The site on this target, a DUF1905 domain-containing protein from an unclassified Sphingomonas, posed a mixed chemical problem. Aromatic side chains on its strands lay beside glycine-rich loops and several arginines and lysines, so an antibody Fv had to accommodate nonpolar surface, exposed backbone and positive charge together. All structures and outcomes here were predicted by computation, and no affinity was measured.

Target sequence: MTDSDDPTHEFETALWRWTPEPPAKGSWHFVTIDGEAADAIRALGFERRMLGGARGFGAVRLRASVNGVPFETSAFPQKESGGYLLPVKAAVRKAAGVGEGDLVTIGLWA

Starting Fv: VH: EVQLVESGGGLVQPGGSLRLSCAASGFDILLASIHWVRQAPGKGLEWVASIRPFFGLTSYADSVKGRFTISADTSKNTAYLQMNSLRAEDTAVYYCARIVDSEDDDDETRIYWGQGTLVTVSS VL: DIQMTQSPSSLSASVGDRVTITCRASQSIGNGLAWYQQKPGKAPKLLIYSDSDQASGVPSRFSGSRSGTDFTLTISSLQPEDFATYYCQQTGHDLLTFGQGTKVEIK

A model of the two together, with the target as the first chain:
């Protein structure tokens, strides 16, 4: 069965890194999702809550791409802005050849 | 070395309250998701509640929603499960578990479990 | 809630046998499925995550696979230490539900 191979939303944004205050270790790499793309993610999350009874987190699992490199992940809500943060794990960054500060093309299937 | 140590279990009457603690070491709970999972005697595993401190997000199983509250004190690197209005069916070993969402490639372990703490709700 | 239907509830097998255990999700969870081994009196041990990725230190005889919403744990050659109860867990949605468990007994 053929699905659309094209993302439903595509946009360019900056990949950014968050690190905790020392002595904590680790980091996250995110892209911020706003506007119509965020609305689509929210609608997808609502649809799934209607079907599956999901409760609590508000995170939405979805198919995404970074510079054409596909992956699945969860988009996490930013309650104050109404937008989402999309983590981009190290394996995906390596495959896409991207890092902190780079402008990247994000595809979403929302 | 990643460790999770549960404490606070014990015997309590129906309608009573207990607070469980999950002390973490070897990682920062701010960047993790922490879960409480319980297992009644002779039964399977049941997810209870989760917290993602970085995002300020919590979630609960239907069976405990409104009675249990998960929280975290990142300064103590400890998660908590406040259990109120306890019922006999809440009797179980309670495990805390970490599911690692870390983006670091060198973290090959995804889920860590504590050894559990027994909660018995009996008249 | 997402239902995880695990089967069989128990099985008996001989050392060296190929054993399969299945879980079916009531709706799509993508690759968000983990498999655990639990021995009596012990906490569960992660075997497989993301439907097919082996956890560190897990013997190669353990493998996972997916067909749609059907997930399979395979033990290619059962060993005496594999006597345990096995659980699947969906990790693709907010509610982290478990299957009912499969007790594997050595003949």

Binder residues are marked HC (heavy chain) or LC (light chain) and numbered sequentially along each chain; unmarked residues belong to the target. Each round modified the reference, the best design up to that point, and was compared with it.

In round 1, serine in place of HC Asp104 (CDR-H3) and tryptophan in place of LC Gly92 (CDR-L3) increased predicted affinity. HC Asp104 had only grazed Ser27, whereas the serine rested against Trp28. The tryptophan reached Arg61 and Glu72, probably supplying surface that glycine lacked, and HC Asp105 gained hydrogen bonds to Ser27. Neither substitution could be credited alone, and both entered the reference.

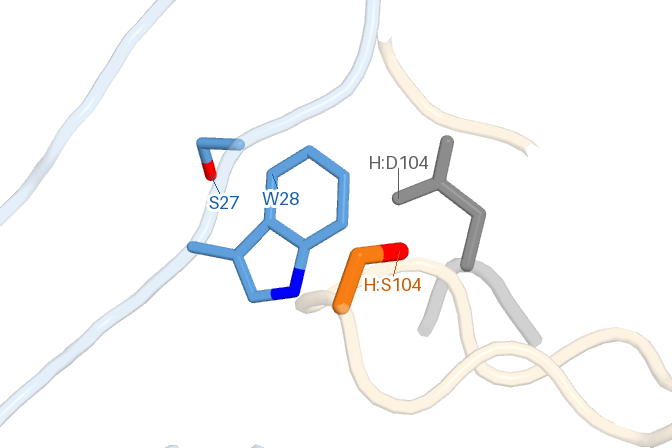
Serine in place of HC Asp104 near Ser27 and Trp28, with the old side chain gray (overlaid on the new pose), the new one orange and target residues blue. The close-ups each come from a single predicted structure, whose polar contacts are dashed; the text counts only contacts that most of the models share.

Round 2 combined isoleucine in place of HC Leu30 (CDR-H1) with tryptophan in place of LC Leu95 (CDR-L3), for a predicted gain. The isoleucine turned a marginal contact with Trp18 into packing, and the indole covered Gly56 as well as Arg55. Next door, LC Asp94 gained hydrogen bonds to the backbone of Phe57, Gly58 and Ala59. Both substitutions were kept.

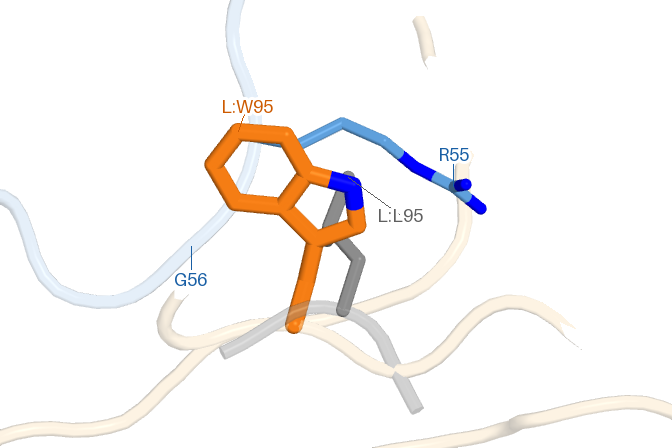
Tryptophan in place of LC Leu95, beside Arg55 and Gly56.

Glutamate in place of LC Leu96 (CDR-L3), in round 3, was predicted to be damaging. Neither side chain steadily touched the target, but LC Asp94 lost its backbone hydrogen bonds. The added charge may have disturbed CDR-L3 indirectly, and the leucine stayed.

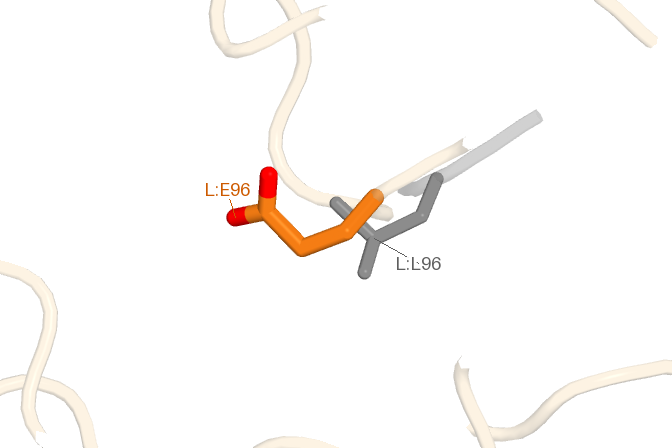
Glutamate in place of LC Leu96, with no target residue close enough to draw.

With glutamine in place of HC Phe54 (CDR-H2) and alanine in place of LC Asp94, predicted affinity was far lower in round 4. The phenylalanine had lain against Trp18, Trp28 and Phe30, while the aspartate had held the Phe57–Ala59 backbone. The variant could not be placed reliably on the target, and the loss could not be assigned to either substitution.

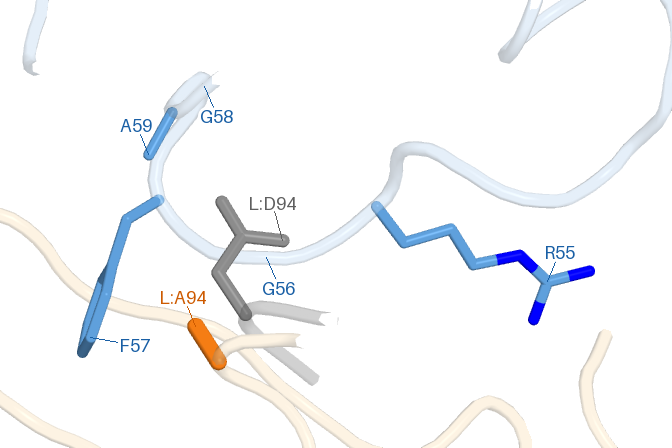
Alanine in place of LC Asp94, with the target loop from Arg55 to Ala59.

Round 5 tested alanine in place of HC Phe54 alone, and predicted affinity decreased. Alanine still met Trp18 but no longer reached Trp28 or Phe30, suggesting that a full ring was needed to span these aromatics. The reference stood.

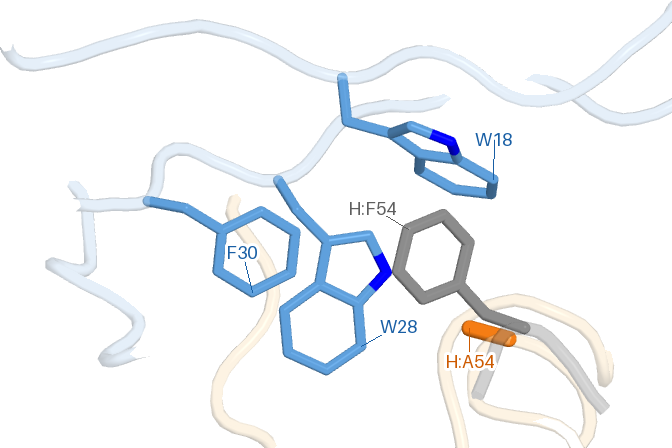
Alanine in place of HC Phe54, near Trp18, Trp28 and Phe30.

A large predicted loss followed in round 6, with tryptophan in place of HC Phe55 (CDR-H2). Phenylalanine had nestled among Trp28, Phe30, Phe76 and Leu85. Tryptophan kept all but Trp28, while contacts elsewhere slipped, including HC Ile30 against Trp18 and HC Leu57 against Pro77. The larger ring probably fitted poorly and shifted its neighbors.

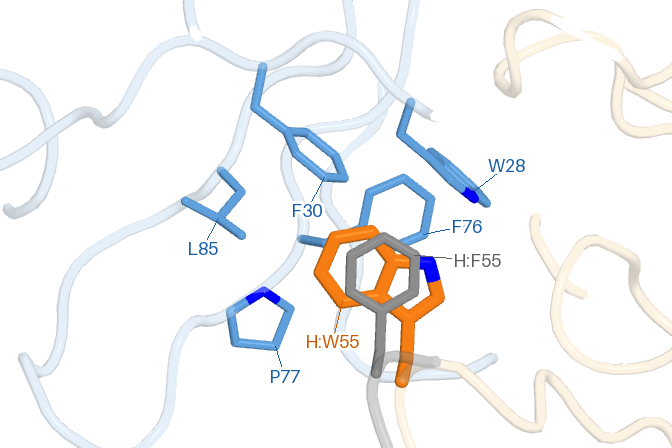
Tryptophan in place of HC Phe55, among Trp28, Phe30, Phe76, Pro77 and Leu85.

Leucine in place of HC Phe55 was predicted to be severely damaging in round 7. Of the former partners, only Phe76 remained in contact. Taken with the tryptophan result, this implied that the pocket selected for size and shape as well as hydrophobicity.

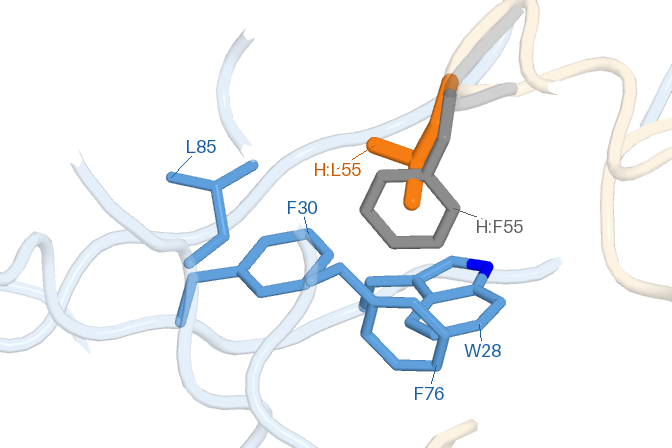
Leucine in place of HC Phe55, with Trp28, Phe30, Phe76 and Leu85.

Round 8 put isoleucine in place of HC Phe54 and valine in place of HC Phe55, and predicted affinity decreased sharply. No dependable binding pose emerged. These shorter, branched side chains presumably could not reproduce the packing of flat rings across Trp18, Trp28, Phe30 and Phe76, so both phenylalanines remained.

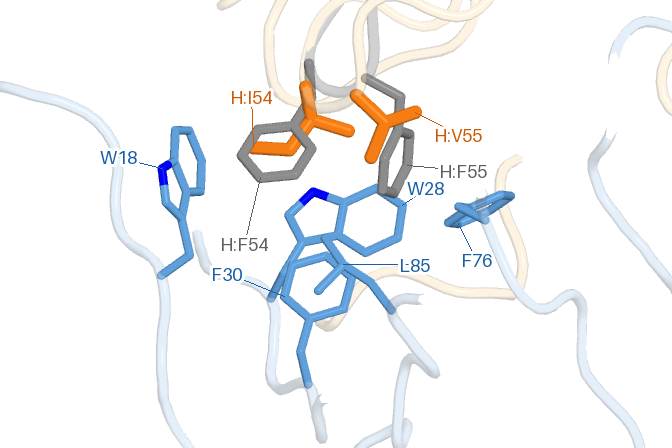
Isoleucine and valine in place of HC Phe54 and HC Phe55, near Trp18, Trp28, Phe30 and Phe76.

For round 9, alanine in place of HC Leu31 (CDR-H1) and glutamate in place of LC Asp94 gave lower predicted affinity. The leucine had covered Trp18, Gly26 and Trp28, but alanine merely brushed Trp28. Glutamate touched Phe57 without forming the backbone hydrogen bonds, perhaps because its longer chain misplaced the carboxylate. Either change could have caused the loss.

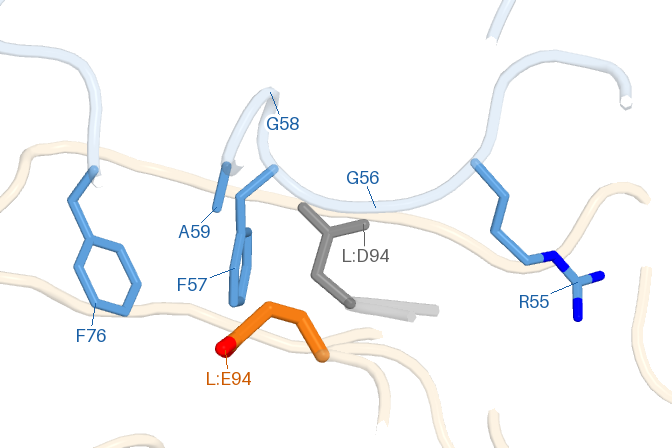
Glutamate in place of LC Asp94, with Arg55 to Ala59 and Phe76.

Tyrosine in place of HC Ile99 (CDR-H3), together with phenylalanine in place of LC Trp92, produced a predicted loss in round 10. HC position 99 had no stable target contact in either form. The smaller ring at LC position 92 retained Arg61 but lost Glu72, and LC Asp94 released Gly58 and Ala59. Reduced coverage was a plausible cause, although an internal effect of the tyrosine was not excluded.

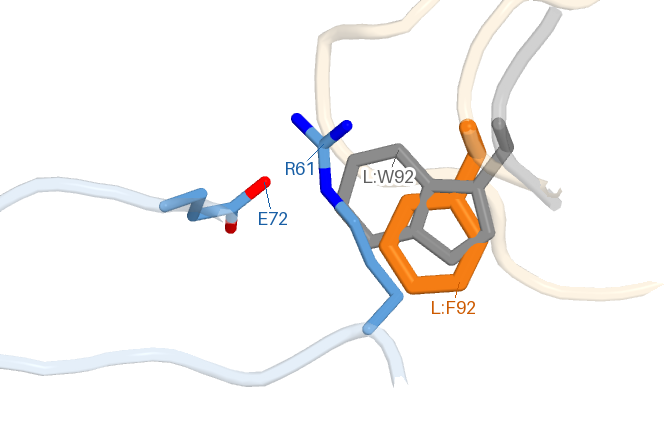
Phenylalanine in place of LC Trp92, beside Arg61 and Glu72.

Predicted affinity was lower in round 11, with aspartate in place of HC Ser102 (CDR-H3) and isoleucine in place of LC Trp95. The aspartate, like the serine, scarcely reached Lys89 and formed no salt bridge. Isoleucine kept Arg55 but lost Gly56, and LC Asp94 again let go of Gly58 and Ala59. The indole may have helped seat this loop, but its role was not isolated.

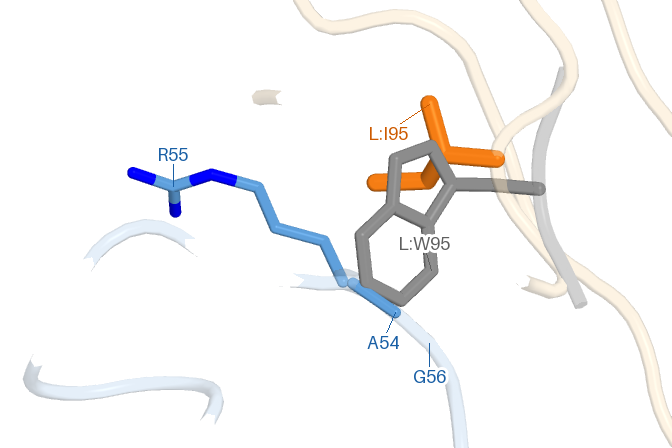
Isoleucine in place of LC Trp95, near Ala54, Arg55 and Gly56.

In round 12, serine in place of LC Asp94 decreased predicted affinity substantially. Serine touched only Phe57 and made none of the backbone hydrogen bonds. HC Asp105 also lost hydrogen bonds to Ser27 and His29, suggesting that a weakened hold on the glycine-rich loop affected the wider interface.

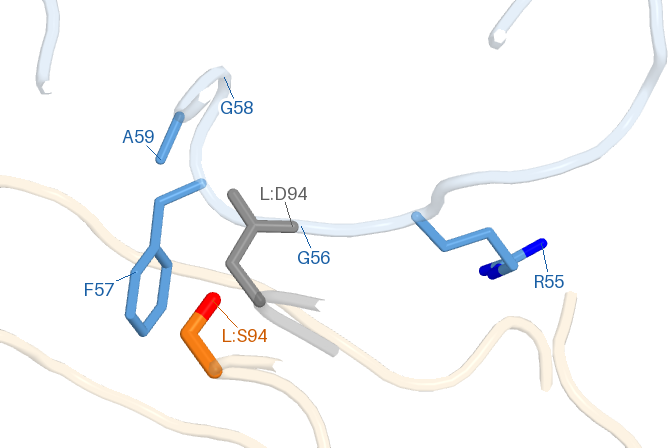
Serine in place of LC Asp94, facing Arg55 to Ala59.

Round 13 paired isoleucine in place of HC Phe55 with asparagine in place of HC Asp105 (CDR-H3), at a large predicted loss. The aspartate had hydrogen-bonded to Ser27 and His29 and formed a salt bridge with Arg93, which a neutral amide cannot do. However, the modelled pose was unreliable, and the sensitivity of HC position 55 could have explained the outcome by itself.

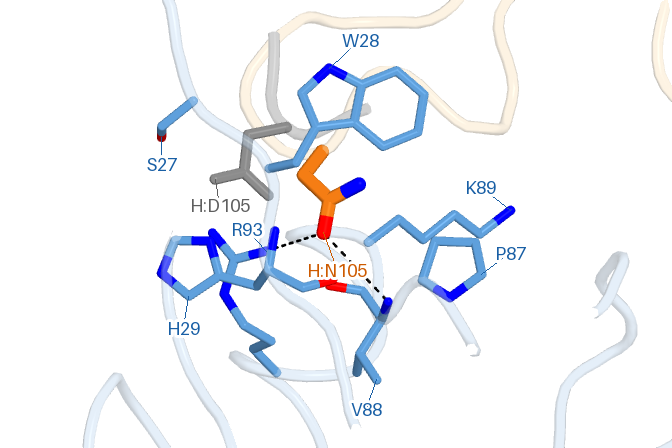
Asparagine in place of HC Asp105, with Ser27, Trp28, His29, Lys89 and Arg93.

Tyrosine in place of HC Arg52 (CDR-H2) was predicted to be advantageous in round 14. Arginine had contacted Phe57 and Phe76, and tyrosine kept only Phe76, so local contacts did not explain the gain. A neutral ring may have suited this aromatic patch within a basic site better than a cation did. Elsewhere, HC Ile30 gained Pro20 packing and a backbone hydrogen bond to Trp28, and HC Asp105 bonded to the Ala90 backbone. This design became the reference.

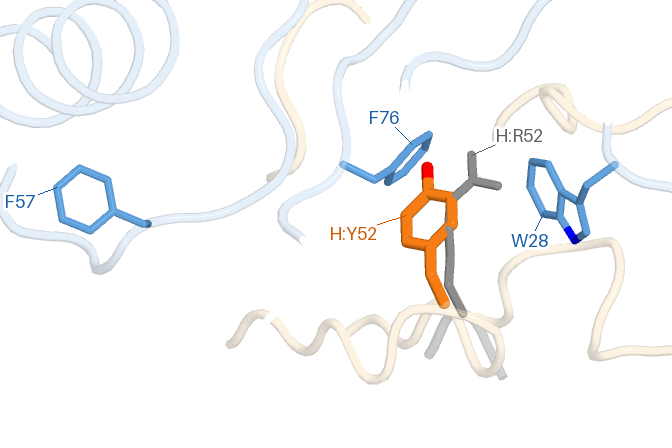
Tyrosine in place of HC Arg52, near Trp28, Phe57 and Phe76.

In round 15, isoleucine in place of LC Asp94 was predicted to be tolerated, with affinity about unchanged. In this reference, the aspartate bonded only to the Ala59 backbone. Isoleucine instead lay against Gly56 and Phe76, and this nonpolar packing may have compensated in a way that serine earlier could not. With no clear advantage, it was not adopted.

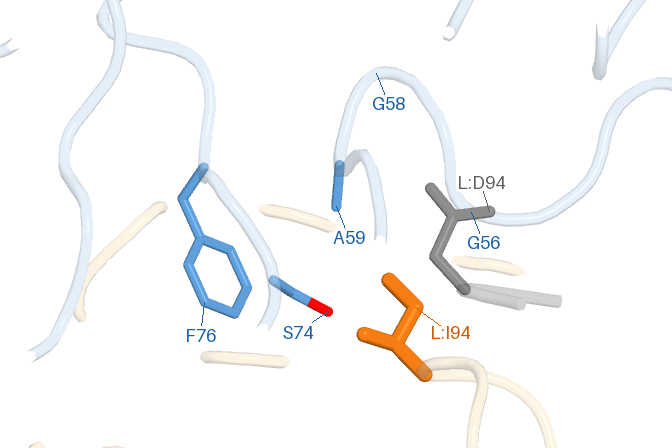
Isoleucine in place of LC Asp94, with Gly56, Gly58, Ala59, Ser74 and Phe76.

Round 16 combined leucine in place of HC Phe55 with alanine in place of HC Asp105, and predicted affinity was much lower. Leucine again retained only Phe76, while alanine gave up the Arg93 salt bridge and the hydrogen bonds to Ser27, His29 and Ala90. Because the leucine alone had already caused a large predicted loss, the contribution of HC Asp105 remained unresolved.

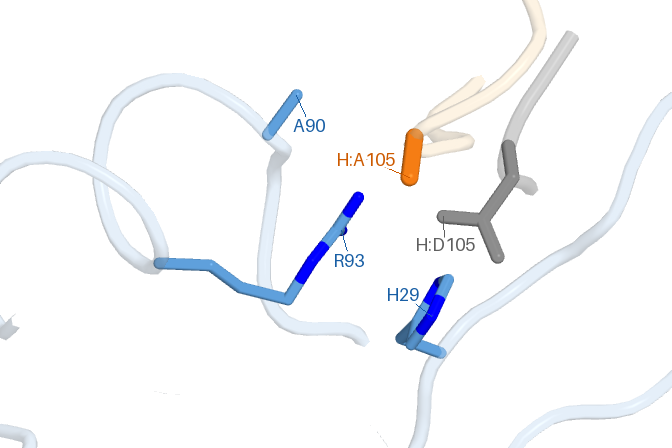
Alanine in place of HC Asp105 near His29, Ala90 and Arg93, with the old binder overlaid on the new pose.

The best design overall came from round 14 and carried HC Ile30, HC Tyr52, HC Ser104, LC Trp92 and LC Trp95. Its interface was modelled with confidence, and its predicted affinity was far higher than that of the starting Fv.

Final Fv: VH: EVQLVESGGGLVQPGGSLRLSCAASGFDIILASIHWVRQAPGKGLEWVASIYPFFGLTSYADSVKGRFTISADTSKNTAYLQMNSLRAEDTAVYYCARIVDSESDDDETRIYWGQGTLVTVSS VL: DIQMTQSPSSLSASVGDRVTITCRASQSIGNGLAWYQQKPGKAPKLLIYSDSDQASGVPSRFSGSRSGTDFTLTISSLQPEDFATYYCQQTWHDWLTFGQGTKVEIK

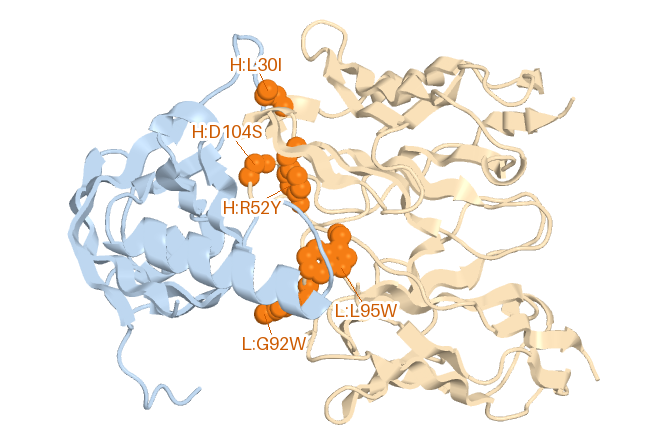
The final complex, with the target pale blue, the binder pale orange and side chains that differ from the start as orange spheres.

The predictions favored an aromatic core: phenylalanines at HC positions 54 and 55 against Trp18, Trp28, Phe30, Phe76 and Leu85, with tyrosine at HC position 52 beside Phe76. LC position 94 suited either aspartate, bonding to the loop backbone, or isoleucine, packing against it. With support only from paired substitutions, they also favored branched hydrophobes at HC positions 30 and 31, serine at HC position 104, tryptophans at LC positions 92 and 95 against Arg61 and Arg55, and aspartate at HC position 105 facing Arg93. They argued against shrinking either phenylalanine, enlarging HC Phe55, and introducing serine at LC position 94 or glutamate at LC position 96.